Q: The target is a cell wall binding repeat-containing protein from Clostridia, possibly a single domain of it: MRKHTKALATIMAAATLAMASAVTSLANTGWLNVQNKWYYYDEAGNSVRNQWVENDKDLFWLKDNGEMAIQSWVKYDNSWYWVNAQGAMVTDSWIPITNNWYYVGQDGKMLADTWFEYNHRTYYLTESGAAAKGWVELDGKWYYFDRNNGDMKRGTTIDGYTVNEDGVYVK

The starting design is an 80-residue minibinder: MDLEGMSPKEAVKLVKEELIKEGFEAYKSGDEDAYEEFLEEAKELANLGVDFNEVLHKLQGDDDDEAMDFYFDVLRRLNQ

Where do they meet?

A: Binder helices 1 and 2 lie against the target's N-terminal helix, around Arg2, Thr5, Leu8 and Met12. Binder helices 3 and 4 cover strands bearing the target's Trp94, Trp101, Tyr118 and Arg121. All structures and binding effects here are computed estimates that await experimental testing.

Q: What does E40Q+L48V do? In helix 2, Glu40 forms a salt bridge with target Arg2, and Leu48 rests on target Ala9.

A: The pair is predicted to be neutral, so the parent sequence stays. Gln40 finds no lasting partner, and Val48 only grazes target Met12 and Gln86. Neither original contact seems essential here.

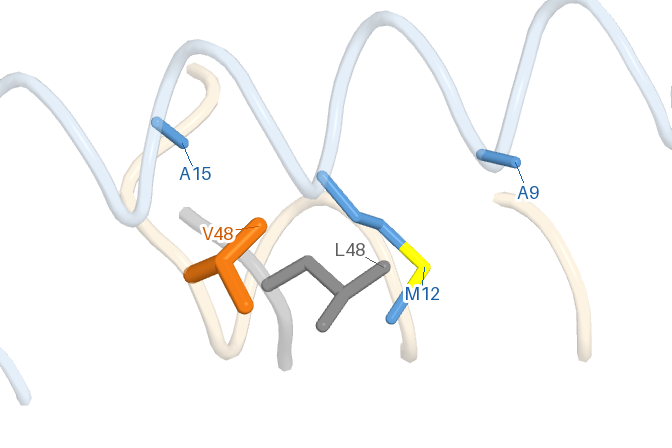
L48V near target Ala9, Met12 and Ala15, with the old side chain gray, the new one orange and target residues blue. Here and below, any dashes link polar atoms that lie close in one sampled model; only those that persist from model to model count as bonds in the text.

Q: And E41Q? Glu41, also in helix 2, lies against target Arg2 and Thr5 and hydrogen-bonds to Thr5.

A: It ranks about level and is not kept. The binder shifts, bringing Gln41 against target Leu8. Contacts gained along the target helix may offset those lost.

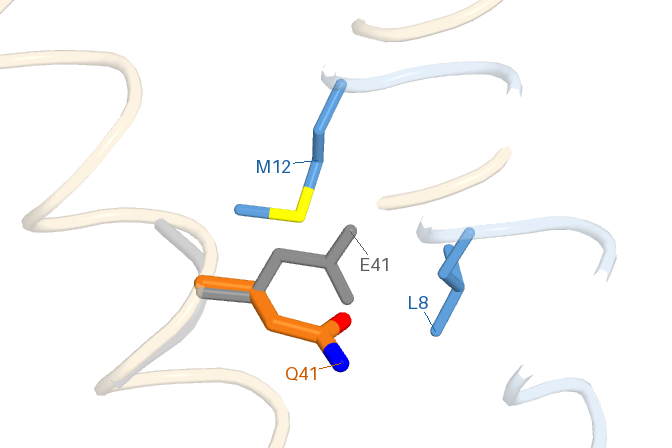
E41Q near target Leu8 and Met12, with the old binder overlaid on the new pose.

Q: Leu45 in helix 2 packs against target Thr5 and Leu8. What happens with L45K?

A: The mutation is expected to hurt and is dropped. No reliable binding arrangement emerges, so new contacts cannot be assigned. A charge probably suits this largely nonpolar patch poorly.

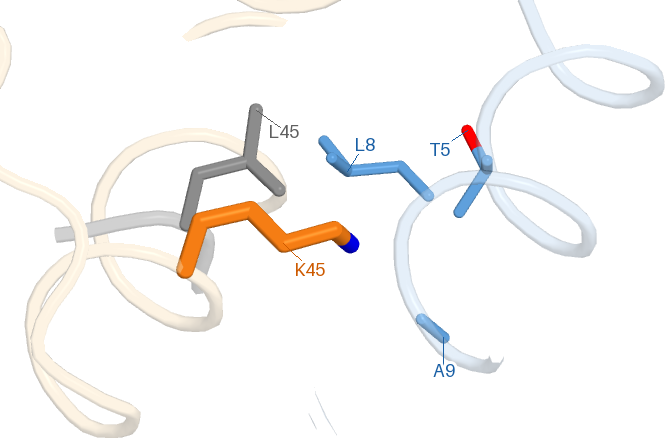
L45K with target Thr5, Leu8 and Ala9.

Q: How about Y71L, in helix 4, where Tyr71 sits against target Trp94 and Tyr118?

A: Predicted affinity increases greatly, and this becomes the parent sequence. Leu71 itself hardly reaches either ring. Elsewhere, binder His57 gains a hydrogen bond to the backbone of target Trp94, and binder Asp51 one to target Asn84, while some other hydrogen bonds disappear. Removing the bulky ring may let helix 3 settle more favorably.

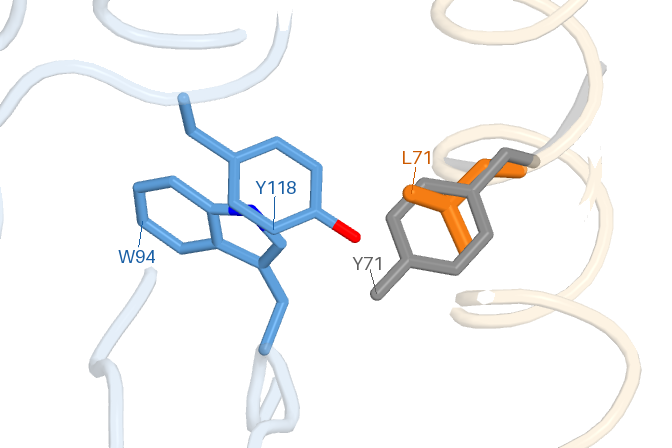
Y71L beside target Trp94 and Tyr118.

Q: What of L71M+N79T? Leu71 skims those rings, and Asn79, further along helix 4, touches target Pro96.

A: Predicted affinity is essentially unchanged, and neither is adopted. Met71 makes similarly faint contact, and Thr79 still meets Pro96, which suggests both positions allow some variation.

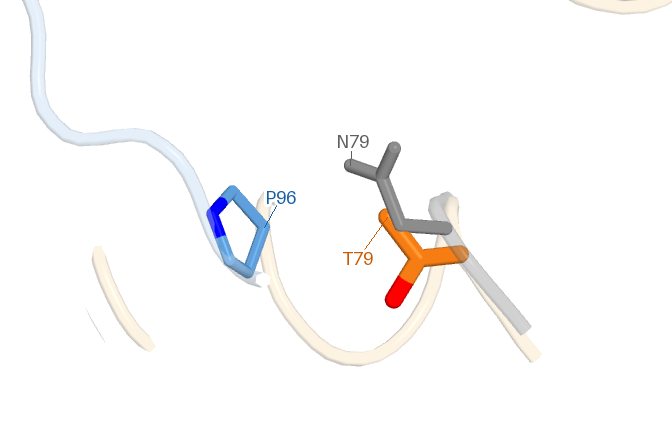
N79T next to target Pro96.

Q: E44K reverses a charge in helix 2, where Glu44 pairs with target Arg2. How does it fare?

A: It ranks lower and is set aside. Lys44 has no stable partner, and the binder moves, pulling its Val12 and Val15 off target Leu8. Replacing attraction to Arg2 with repulsion is a likely cause.

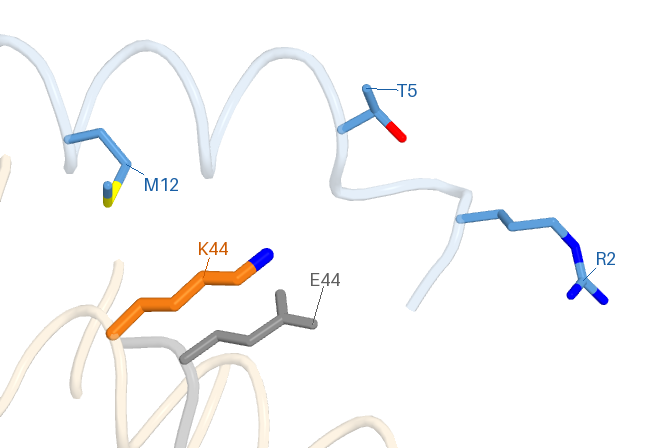
E44K with target Arg2, Thr5 and Met12.

Q: What about H57N in helix 3? His57 packs against target Ser93 and Trp94, bonds to the Trp94 backbone, and uses its own backbone to bond to target Tyr118.

A: This is predicted to destabilize the complex, so His57 stays. Asn57 hydrogen-bonds to Tyr118 but loses the Ser93 and Trp94 contacts. The smaller amide apparently cannot replace a ring that both packs and bonds.

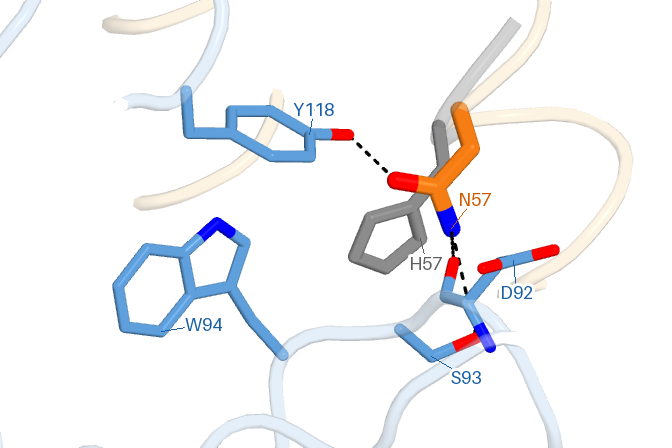
H57N among target Asp92, Ser93, Trp94 and Tyr118.

Q: Asp69 in helix 4 makes a salt bridge with target Arg121. What is the effect of D69E?

A: It is predicted to be strongly deleterious and is discarded. Glu69 keeps the charge but holds no consistent contact. The extra methylene probably carries the carboxylate out of position.

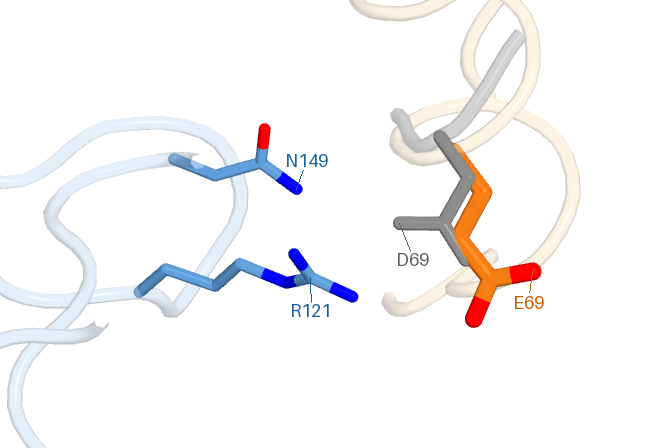
D69E with target Arg121 and Asn149.

Q: And L45H+H57E? That replaces the leucine on target Thr5 and Leu8 and the histidine on target Ser93 and Trp94.

A: The pair ranks far lower and is rejected. The complex cannot be modelled with confidence. Both parts of the interface may be disturbed, but the mutations' effects cannot be separated.

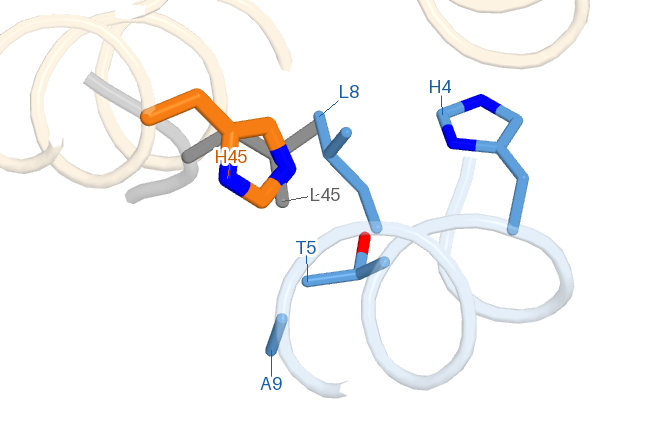
L45H with target His4, Thr5, Leu8 and Ala9.

Q: Gln60, in the loop after helix 3, has no persistent target contact in the parent sequence. What does Q60V do?

A: It is expected to help and is carried forward. Val60 packs against target Asn119, and binder Asn53 now meets target Val90. A compact nonpolar group plausibly settles here more readily than a flexible amide.

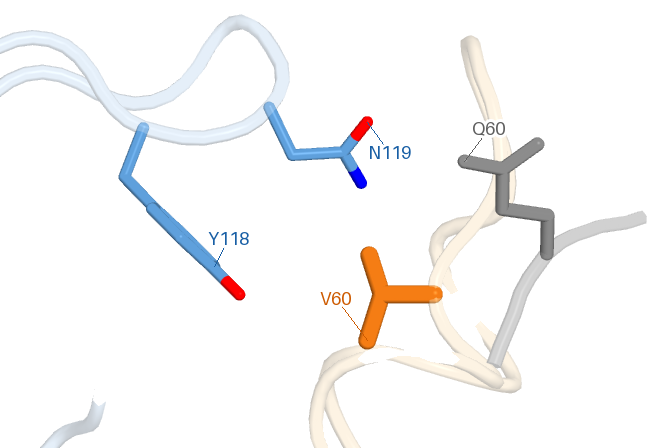
Q60V beside target Tyr118 and Asn119.

Q: How does L45R fare, with Leu45 still against target Thr5 and Leu8?

A: Predicted affinity decreases sharply, so leucine remains. Arg45 makes no sustained contact, and binder Val12 and Val15 lose contacts with the target helix. Together with the lysine result, this suggests that a nonpolar side chain here supports the neighboring packing.

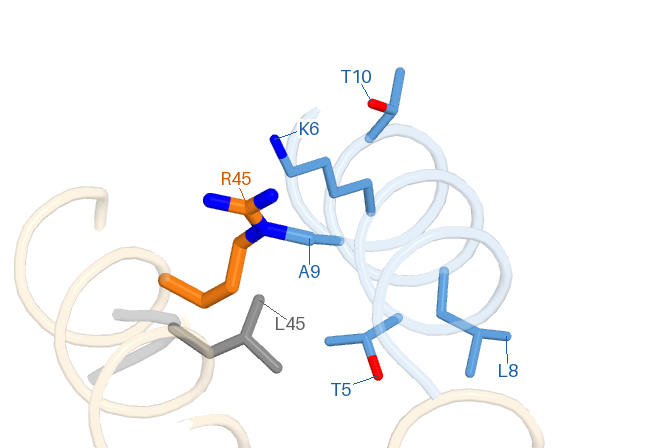
L45R with target Thr5, Lys6, Leu8, Ala9 and Thr10.

Q: What about D51N+D65E? Asp51, in the loop before helix 3, hydrogen-bonds to target Asn84, and Asp65 in helix 4 pairs with target Arg121.

A: Together they are predicted to destabilize the complex severely, and both are dropped. Each new residue only brushes its old partner. Charge at 51 or length at 65 could be responsible, or both.

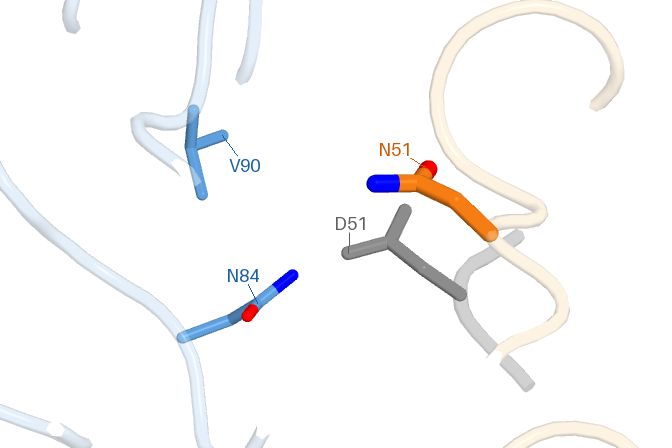
D51N near target Asn84 and Val90.

Q: And H57F+F72M? His57 holds target Ser93 and Trp94, while Phe72 in helix 4 nestles among target Trp94, Trp101, Tyr123 and Asn149.

A: This step is expected to hurt badly and is not retained. Phe57 lies against target Asp92, Ser93 and Tyr118 but cannot make the side-chain hydrogen bond to Trp94, and binder Asp51 loses target Asn84. Met72 keeps the same neighbors, though without an aromatic ring. Either mutation could contribute.

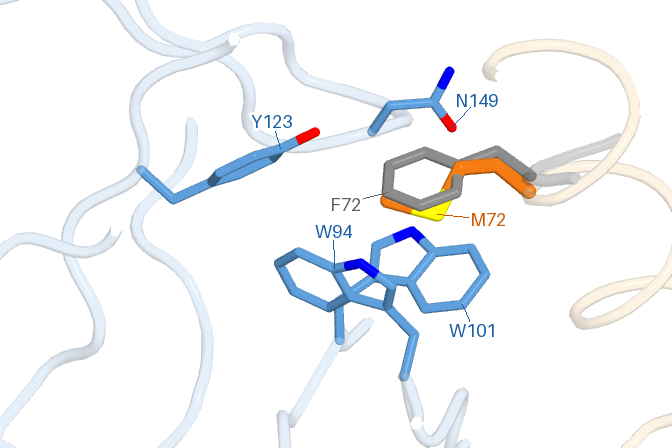
F72M among target Trp94, Trp101, Tyr123 and Asn149.

Q: What happens with L48E+M68I? Leu48 scarcely reaches target Met12, and Met68 in helix 4 packs against target Tyr118, Asn119 and Arg121.

A: The combination is predicted to be beneficial, and both mutations join the parent sequence. Glu48 stays marginal, near target Met12 and Gln86. Ile68 keeps Asn119 and Arg121, while binder Val60 and Leu71 now pack against Tyr118. The shorter side chain may make room for them, though neither mutation can be credited alone.

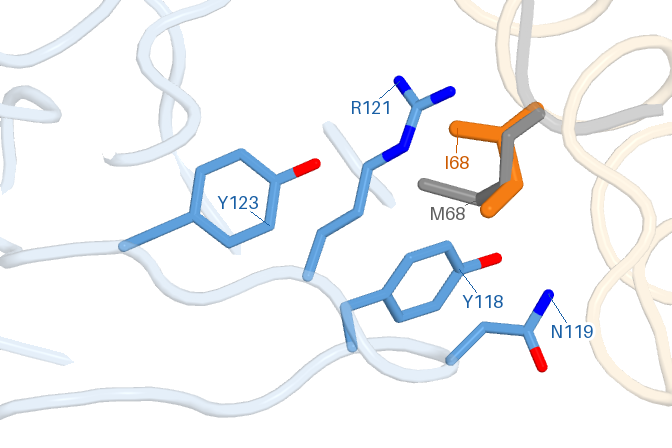
M68I with target Tyr118, Asn119, Arg121 and Tyr123.

Q: How about L19I+D63E? Leu19 in helix 1 touches target His4, and Asp63, in the loop before helix 4, hydrogen-bonds to target His120.

A: The variant ranks lower, leaving the parent sequence as it is. Ile19 still meets His4, but Glu63 loses His120 and only skims target Asn119. That missing bond is a plausible cause, although Ile19 may share responsibility.

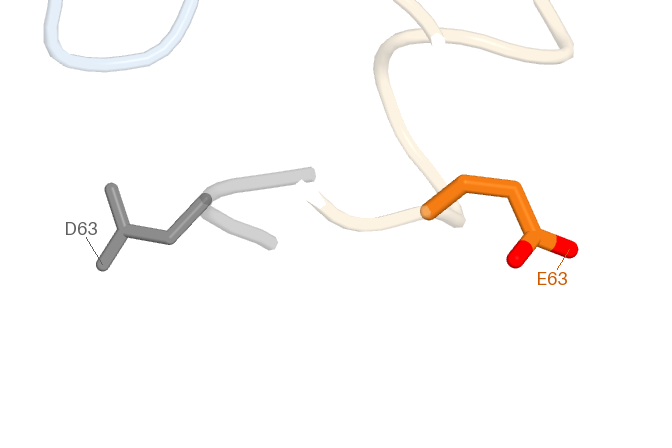
D63E, with the old binder overlaid on the new pose and no target residue close enough to draw.

Q: And E40R+N79L? Glu40 pairs with target Arg2, while Asn79 touches target Pro96 and bonds to the backbone of target Thr98.

A: Predicted affinity decreases steeply, and the pair is discarded. Arg40 has no steady partner, and Leu79 keeps Pro96 but loses the hydrogen bond. Earlier variants tolerate Gln40 and Thr79, so repulsion from Arg2 or lost polarity at 79 may matter, without either being isolated.

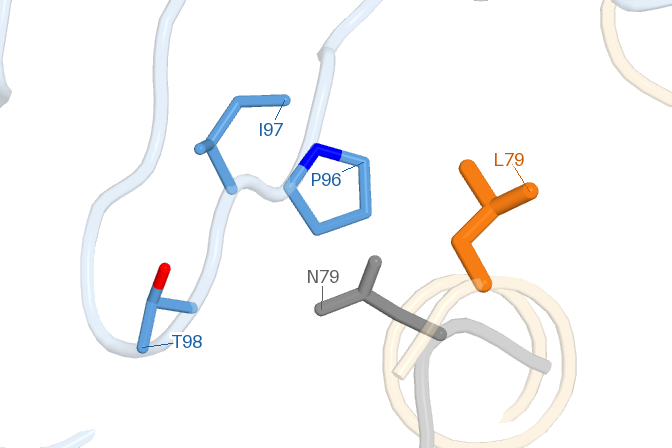
N79L with target Pro96, Ile97 and Thr98.

Q: Which design comes out best overall?

A: The one with L48E+Q60V+M68I+Y71L, which ranks far higher than the start and has a confidently predicted interface: MDLEGMSPKEAVKLVKEELIKEGFEAYKSGDEDAYEEFLEEAKELANEGVDFNEVLHKLVGDDDDEAIDFLFDVLRRLNQ

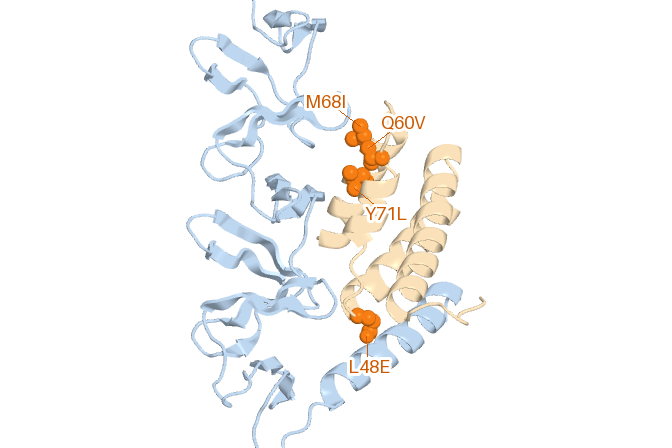
The whole final complex, with the target pale blue, the binder pale orange and side chains that differ from the start as orange spheres.

Q: What does this target want from a binder?

A: Against the target's helix, the predictions favor nonpolar packing by binder Leu45, supported by Val12 and Val15, with an acid at 44 for target Arg2. Along the strands, they favor binder His57, which both packs and bonds at target Trp94, and modest aliphatic side chains around target Tyr118 and Asn119: Val60, Leu71 and possibly Ile68. Binder Phe72 and Leu75 cover the target's tryptophans in the final model, though their individual importance is untested.

Short acids also appear preferred, most clearly binder Asp69 facing target Arg121, with evidence for Asp51, Asp63 and Asp65 coming only from paired mutations. The predictions argue against a positive charge at binder position 44 or 45, tyrosine at 71, replacing His57, and assuming that glutamate can stand in for aspartate.